# Nanobody mutations against Dictyostelium TFIIE subunit 1

The target was the HTH TFE/IIEalpha-type domain of general transcription factor IIE subunit 1 from Dictyostelium discoideum.

Target sequence: LDDLVKMVIRAFYPDEYAVIIDGLLREKKRIKDEDLALRLRIQQKYVRKILMDLKGDSMVKSSDVKVEAKGPNERGSTHLLWYIDYKHII

Starting nanobody, numbered sequentially: QWQLVESGGGLVQAGGSLRLSCTASGFTFDIPIMGWYRQTAGNEREWVAFIDTNGRISYADSVKGRFTISRDNAKNTVYLQMNSLKPEDTAVYYCATVAKDGGKIKLYWGQGTPVTVSS

A model of the two together, with the target as the first chain:
Amino acid sequence: LDDLVKMVIRAFYPDEYAVIIDGLLREKKRIKDEDLALRLRIQQKYVRKILMDLKGDSMVKSSDVKVEAKGPNERGSTHLLWYIDYKHII
Amino acid sequence: QWQLVESGGGLVQAGGSLRLSCTASGFTFDIPIMGWYRQTAGNEREWVAFIDTNGRISYADSVKGRFTISRDNAKNTVYLQMNSLKPEDTAVYYCATVAKDGGKIKLYWGQGTPVTVSS
């Protein structure tokens, strides 16, 4: 299945999109865009832009992970974890 | 109107061979990816093999080394040579194409051709 995903991304998207997808395929778990950017040595800004484009085309999905506030002056935050949307690729 | 016309299915004994073919016609756009998927009784469809116009190929692990995919770009025809067939290869085999149509990536697939491998 991963090889089909690689074929589709290369046939229809620029090379920088294939780099992002190849990065996601190497992960055994869902990953934050900042962590993916670190592993790929690409600016987070570009990684997030590409992930949002791919999400719009149903190639990837995101899920929320909430980080609770740790003190009286801190707010909780939500982090997005990214993964391949295998259901739409077939 | 577009068509995907499959042929070559049938009944074969284990260890035997079949050659499937599929011709795409009536498409008004390029077809960069052609291939096959199959559906066994009571299960979801699984991909089998895909090939692009540049000859890049991907096989499912279950068929690697036994099946060979090829295409004739001029005829928009894809072939699947199935060797060393096993009873677990019994399925309906569907021709499939992946193409960009109206700015969207779409999957097109045919009616399927049944393959039965007897022991």
């Amino acid at each position: 299945l991963d090889d089909l995903v690689k074929m589709v991304i290369r046939a229809f998207y620029p090379d920088e999109y294939a780099v992002i997808i190849d990065g996601l395929l190497r992960e055994k778990k869902r990953i934050k865009d900042e962590d993916l950017a670190l592993r790929l040595r690409i600016q987070q800004k570009y990684v997030r832009k590409i992930l949002m484009d791919l999400k719009g085309d149903s190639m990837v999905k995101s899920s929320d992970v909430k980080v609770e506030a740790k003190g009286p002056n801190e707010r909780g935050s939500t982090h997005l974890l990214w993964y391949i949307d295998y259901k739409h690729i077939i | 109107q577009w068509q995907l016309v499959e042929s070559g299915g049938g009944l074969v004994q284990a260890g035997g061979s079949l050659r499937l073919s599929c011709t795409a016609s009536g498409f008004t756009f390029d077809i960069p990816i052609m291939g096959w998927y199959r559906q066994t009784a009571g299960n979801e469809r699984e991909w089998v093999a895909f090939i692009d116009t540049n000859g890049r190929i991907s096989y499912a692990d279950s068929v690697k080394g036994r099946f060979t995919i090829s295409r004739d770009n001029a005829k928009n025809t894809v072939y699947l040579q199935m060797n060393s067939l096993k009873p677990e290869d019994t399925a309906v085999y569907y021709c499939a194409t992946v193409a960009k149509d109206g700015g969207k990536i779409k999957l097109y697939w045919g009616q399927g051709t049944p393959v039965t491998v007897s022991s």

All structures and binding effects here were predicted by computation, not measured experimentally.

1. The sequence containing Ala99Glu/Ile105Phe was predicted to bind about as tightly as the starting design, which remained the parent. In CDR3, Phe105 kept isoleucine's contacts with target Phe12 and Tyr13 and also reached Val8 and Met59. Residue 99 still only grazed target Phe12. The broader hydrophobic contact brought no evident net benefit.

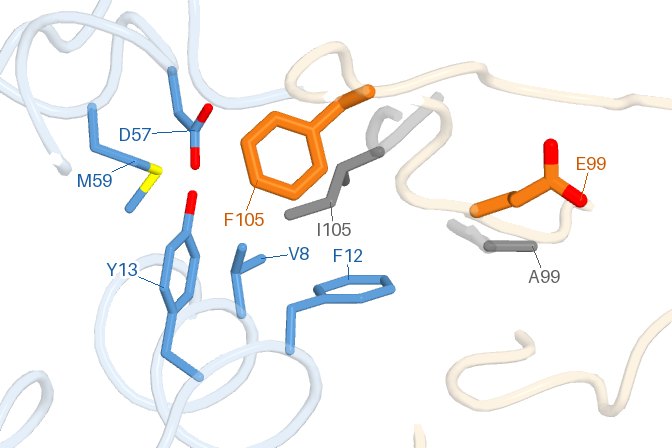
Ala99Glu/Ile105Phe near target Val8, Phe12, Tyr13 and Met59, with old side chains gray, new ones orange and target residues blue. Each close-up shows one of several predicted models, with close polar atoms joined by dashes; the text follows the consensus of the predictions, so the two can differ.

2. The Phe50Ile/Ser58Trp/Ile105Leu mutant, modelled with the target, seemed a weaker binder. In the parent's CDR2, Phe50 lay against target Leu4 and Met7, and Ser58 skimmed target Asp3 and Met7. Tryptophan may have crowded this patch, but the mutant could not be placed reliably and no mutation was isolated.

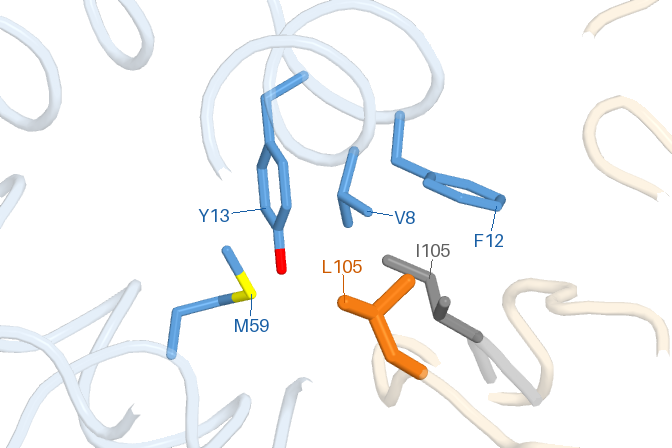
Ile105Leu with target Val8, Phe12, Tyr13 and Met59.

3. Lys106Arg, compared with the parent, was predicted to preserve affinity. The swap kept the positive charge at a CDR3 position where neither side chain consistently met the target.

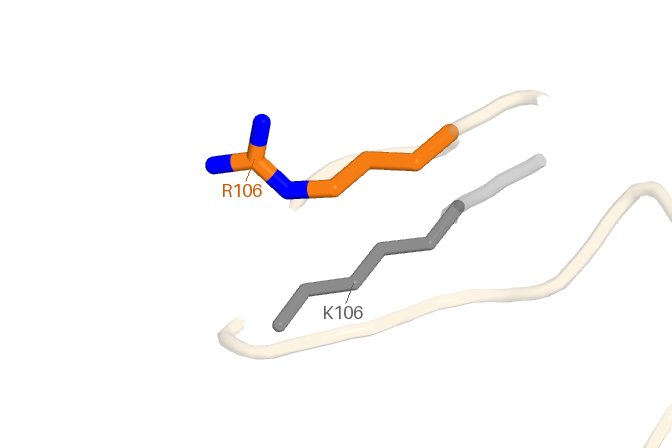
Lys106Arg, with no target residue near enough to show.

4. The sequence containing Asn54Asp bound with essentially unchanged tightness in the model. Neither residue at this CDR2 position held a lasting target contact, which probably explained why the added negative charge was tolerated.

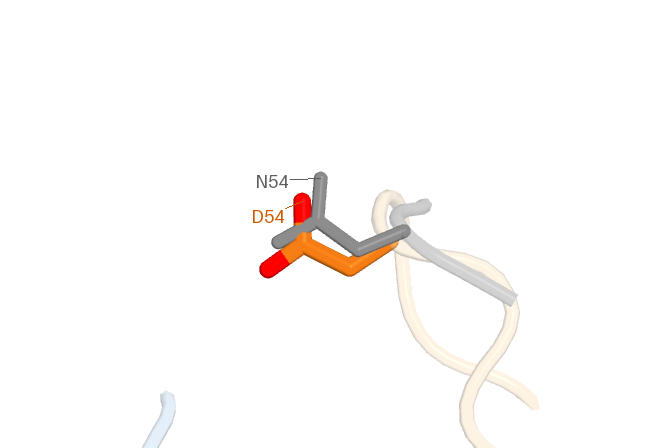
Asn54Asp, with no target residue within drawing range.

5. The modelled Ala99Pro mutant seemed no different as a binder. Alanine had only brushed target Phe12, leaving little contact to lose. Proline restricts the backbone, but its effect on CDR3 was unclear because the mutant's placement was uncertain.

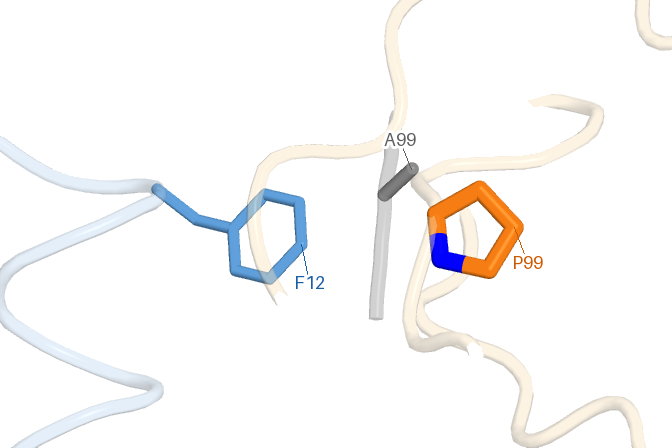
Ala99Pro beside target Phe12.

6. Ile57Phe was predicted to maintain the parent's affinity. This CDR2 residue made only glancing contact with target Met7 before and after, so the aromatic ring apparently found little extra surface to cover.

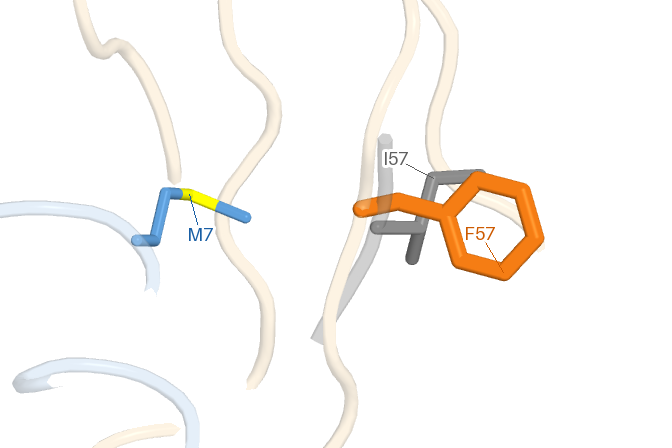
Ile57Phe beside target Met7.

7. The sequence containing Phe50Ile/Val98Tyr/Ile105Phe was computed to bind about as tightly as the parent. In CDR3, Val98 had touched only target Phe12; tyrosine added target Leu4, Val8 and Ile89, hydrogen-bonding to the Ile89 backbone. Phe105 traded target Tyr13 for Val8 and Met59, and its backbone bonded to target His88. Ile50 retained target Leu4 and Met7. Gains in CDR3 might have offset losing the Phe50 ring, but the contacts did not establish this.

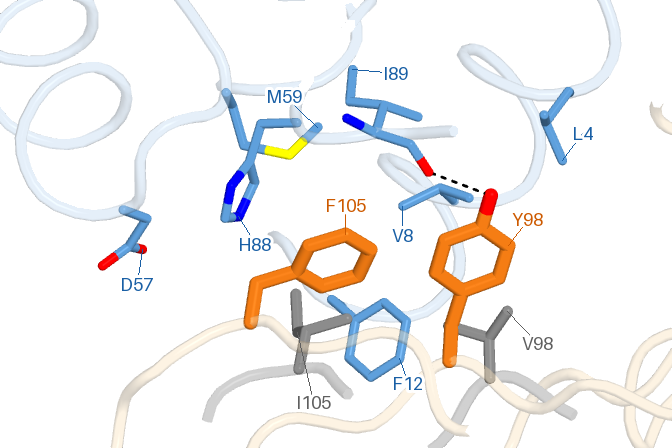
Val98Tyr/Ile105Phe with target Leu4, Val8, Phe12, Met59, His88 and Ile89.

8. The Ser58Asn/Ile105Glu mutant appeared a weaker binder when modelled, and yielded no dependable structure. Ile105 had rested on target Phe12 and Tyr13. Burying a carboxylate against those rings would plausibly be costly, although Asn58 could also have contributed.

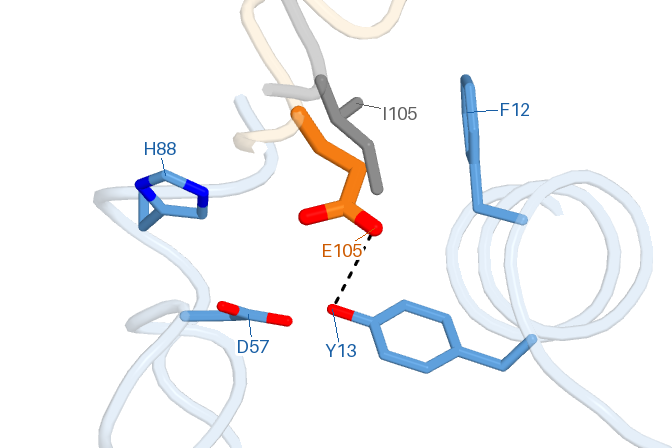
Ile105Glu with target Phe12, Tyr13, Asp57 and His88.

9. Ile105Val was predicted to leave affinity about the same. Valine kept target Phe12 and exchanged Tyr13 for Val8 and Met59, while binder Val98 lost its packing against Phe12. A smaller hydrophobic side chain thus seemed sufficient. The starting design was still the parent.

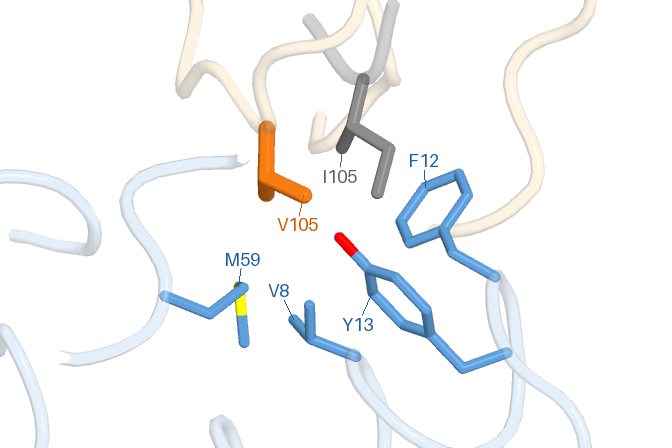
Ile105Val with target Val8, Phe12, Tyr13 and Met59.

10. The sequence containing Val98Ile/Lys100Arg/Leu107Gln was predicted to bind more tightly and became the parent. In CDR3, residues 98 and 100 stayed against target Phe12, and Arg100 added a hydrogen bond to its backbone. Leu107 had merely grazed target Ile90, whereas glutamine hydrogen-bonded to the target Ile89 backbone. Binder Ile33 also reached target Phe12. Polar anchors around the hydrophobic patch plausibly helped, though no single mutation could be credited.

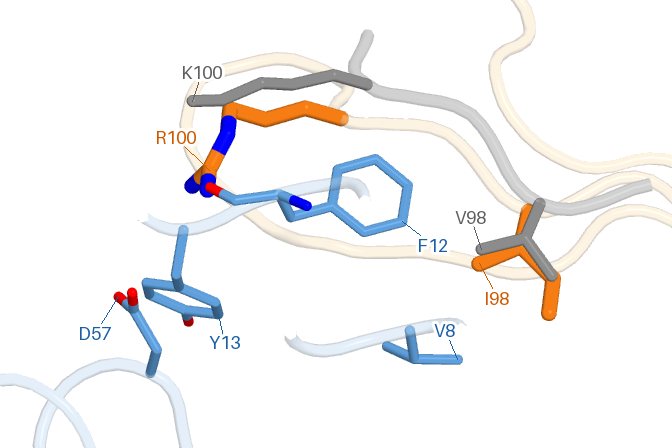
Val98Ile/Lys100Arg with target Val8, Phe12, Tyr13 and Asp57.

11. The Ile57Thr/Lys104Gln mutant, modelled in the complex, seemed comparable to the parent. Residue 57 remained marginal to target Met7. In CDR3, Gln104 lost lysine's hydrogen bond to the target Gly56 backbone, while binder Ser58 gained one to the target Leu4 backbone, possibly compensating.

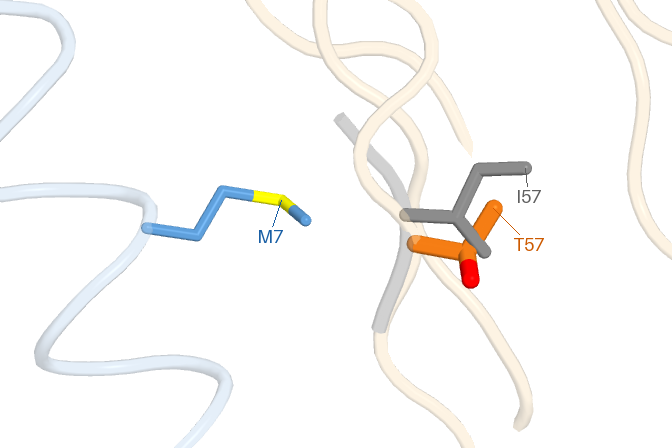
Ile57Thr beside target Met7.

12. Pro32Tyr/Ile33Ser was predicted to reduce affinity sharply, leaving no trustworthy binding geometry. In the parent's CDR1, Pro32 met target Phe12, and Ile33 covered Met7, Val8, Ala11 and Phe12 on the target helix. Small, polar serine probably could not replace that nonpolar cover, and tyrosine's bulk may have added strain.

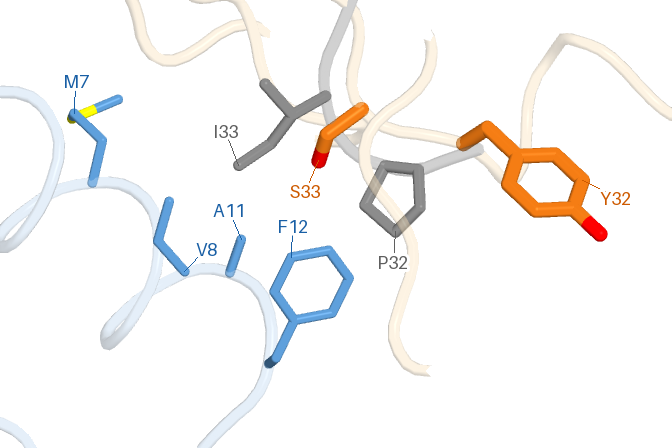
Pro32Tyr/Ile33Ser with target Met7, Val8, Ala11 and Phe12.

13. The sequence containing Ser58Ala bound more tightly in the model and became the parent. Alanine sat against target Asp3 as serine had, and binder Asp52 gained contact with target Met7. Removing a hydroxyl may have made this position easier to bury and let CDR2 settle against the helix.

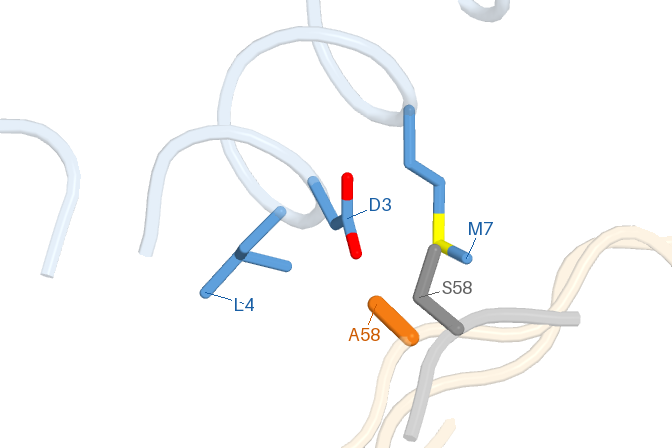
Ser58Ala with target Asp3, Leu4 and Met7.

14. The modelled Phe50Gly/Ala99Leu mutant seemed neither stronger nor weaker. Glycine gave up the ring's packing against target Leu4 and Met7, and Leu99 stayed peripheral to target Phe12. Elsewhere, binder Tyr37 hydrogen-bonded to the target Ile90 backbone, and framework Trp47 shifted from target Leu1 to Asp3. Such rearrangement might have compensated for the missing ring.

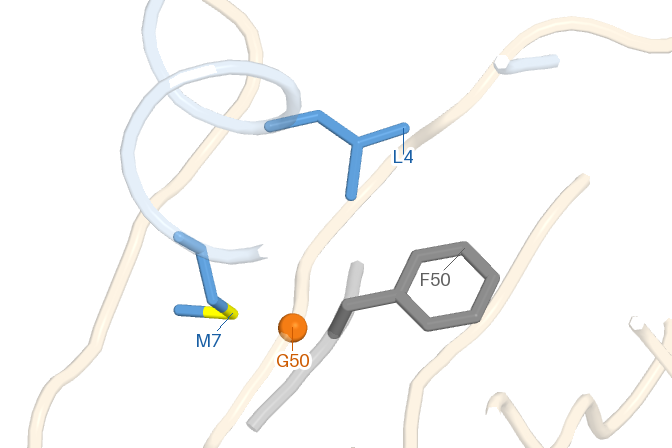
Phe50Gly with target Leu4 and Met7.

15. Ile98Val/Ile105Val/Gln107Leu, compared with the parent, was predicted to reduce affinity. Both valines kept their predecessors' aromatic partners, but Leu107 could not supply glutamine's hydrogen bond to the target Ile89 backbone, and binder Asp52 lost target Met7. Since Ile105Val alone had been tolerated earlier, the two reversions were the likelier cause.

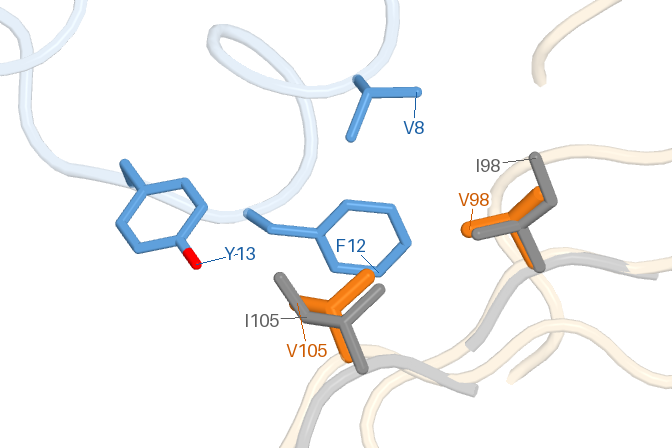
Ile98Val/Ile105Val with target Val8, Phe12 and Tyr13.

16. The sequence containing Ile33Trp/Arg56Leu/Arg100Ile was computed to bind far more loosely and could not be positioned with confidence. Tryptophan was probably too large for the seat Ile33 occupied on the target helix, and isoleucine lacked Arg100's side-chain donors for the target Phe12 backbone. Arg56, in CDR2, had only skimmed target Met7.

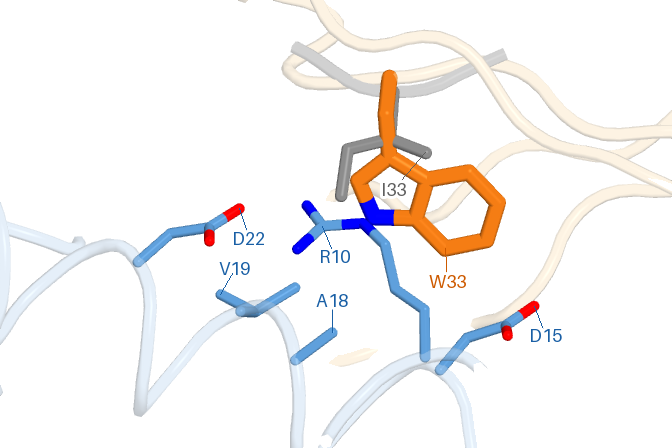
Ile33Trp, with the parent overlaid on the new pose, near target Arg10, Asp15, Ala18, Val19 and Asp22.

17. The Pro32Ile/Ala99Phe mutant, modelled with the target, seemed a stronger binder and became the parent. Direct contacts did not explain this: residue 32 still lay against target Phe12, and residue 99 still grazed it. The loops may have resettled, since binder Arg56, Ala58 and Arg100 gained target Arg10, Leu4 and Tyr13, respectively, while Ile98 lost target Phe12 and Ile105 lost target Tyr13.

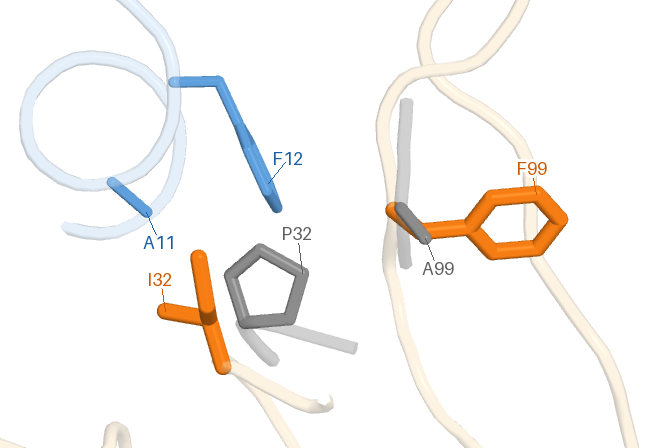
Pro32Ile/Ala99Phe with target Ala11 and Phe12.

18. Asp52Trp/Phe99Trp/Gly103Ala was predicted to reduce affinity greatly, and no reliable complex emerged. Asp52 had rested against target Met7, while Phe99 brushed target Phe12 and Gly103 brushed target Tyr13 and Asp57. Every mutation added bulk, so crowding or a constrained CDR3 turn was plausible.

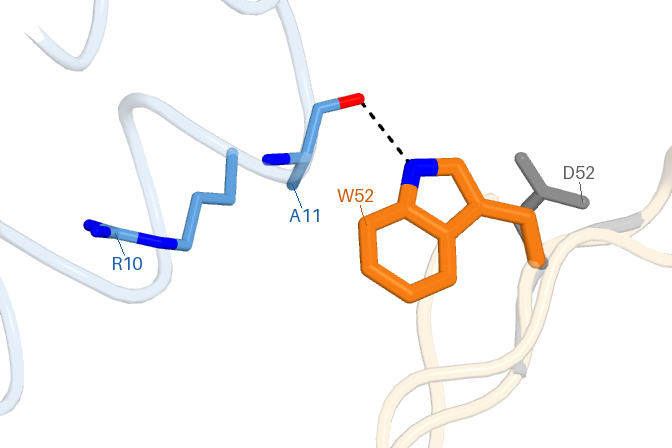
Asp52Trp, with the parent overlaid on the new pose, near target Arg10 and Ala11.

19. The sequence containing Phe50Leu was predicted to bind more loosely. Leucine still met target Leu4 and Met7, but binder Asp52, Arg56 and Ala58 lost packing against target Met7, Arg10 and Leu4, respectively, while other contacts appeared. The ring may have organized CDR2 in this parent. It did not seem universally necessary, as isoleucine and glycine had been tolerated alongside other mutations in mutants 7 and 14.

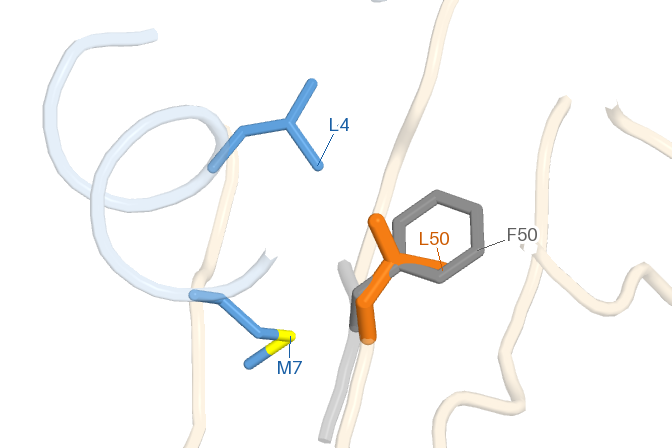
Phe50Leu with target Leu4 and Met7.

Mutant 17 was the best overall, carrying Pro32Ile/Ser58Ala/Val98Ile/Ala99Phe/Lys100Arg/Leu107Gln. It was predicted to bind far better than the starting design, with moderate confidence in its interface.

Final sequence: QWQLVESGGGLVQAGGSLRLSCTASGFTFDIIIMGWYRQTAGNEREWVAFIDTNGRIAYADSVKGRFTISRDNAKNTVYLQMNSLKPEDTAVYYCATIFRDGGKIKQYWGQGTPVTVSS

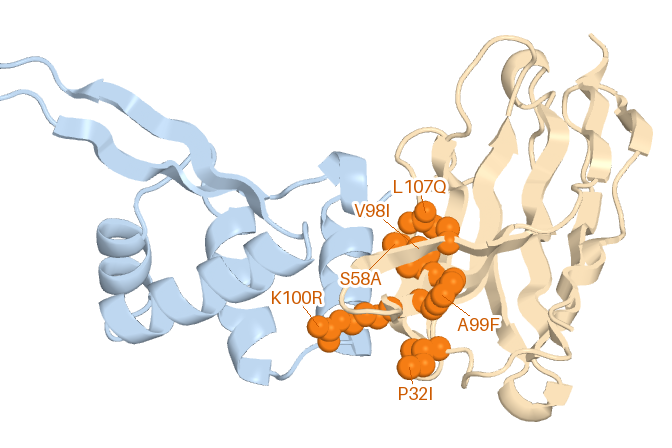
The final complex, with the target pale blue, the binder pale orange and side chains that differ from the start as orange spheres.

The predictions favored hydrophobic cover over target Leu4, Met7, Val8, Ala11 and Phe12. Binder Ile32 and Ile33 supplied aliphatic side chains, Trp47 and Phe50 supplied rings, and small, nonpolar alanine suited position 58. Position 105 accepted isoleucine, valine or phenylalanine. Around this core, the favored design used long hydrogen-bond donors: Arg100 bonded to the target Phe12 backbone and formed a salt bridge with target Asp57, while Gln107 reached the target Ile89 backbone. Lys104 bonded to target Gly56 and Ser58, though it had seemed replaceable earlier.

The predictions disfavored Phe50Leu and combinations that put serine or tryptophan at binder position 33, tryptophan at 52 or 58, or glutamate at 105, or that removed the donors at 100 or 107. Mutations at peripheral positions 54, 57 and 106 offered little, and extra contacts alone did not ensure tighter predicted binding.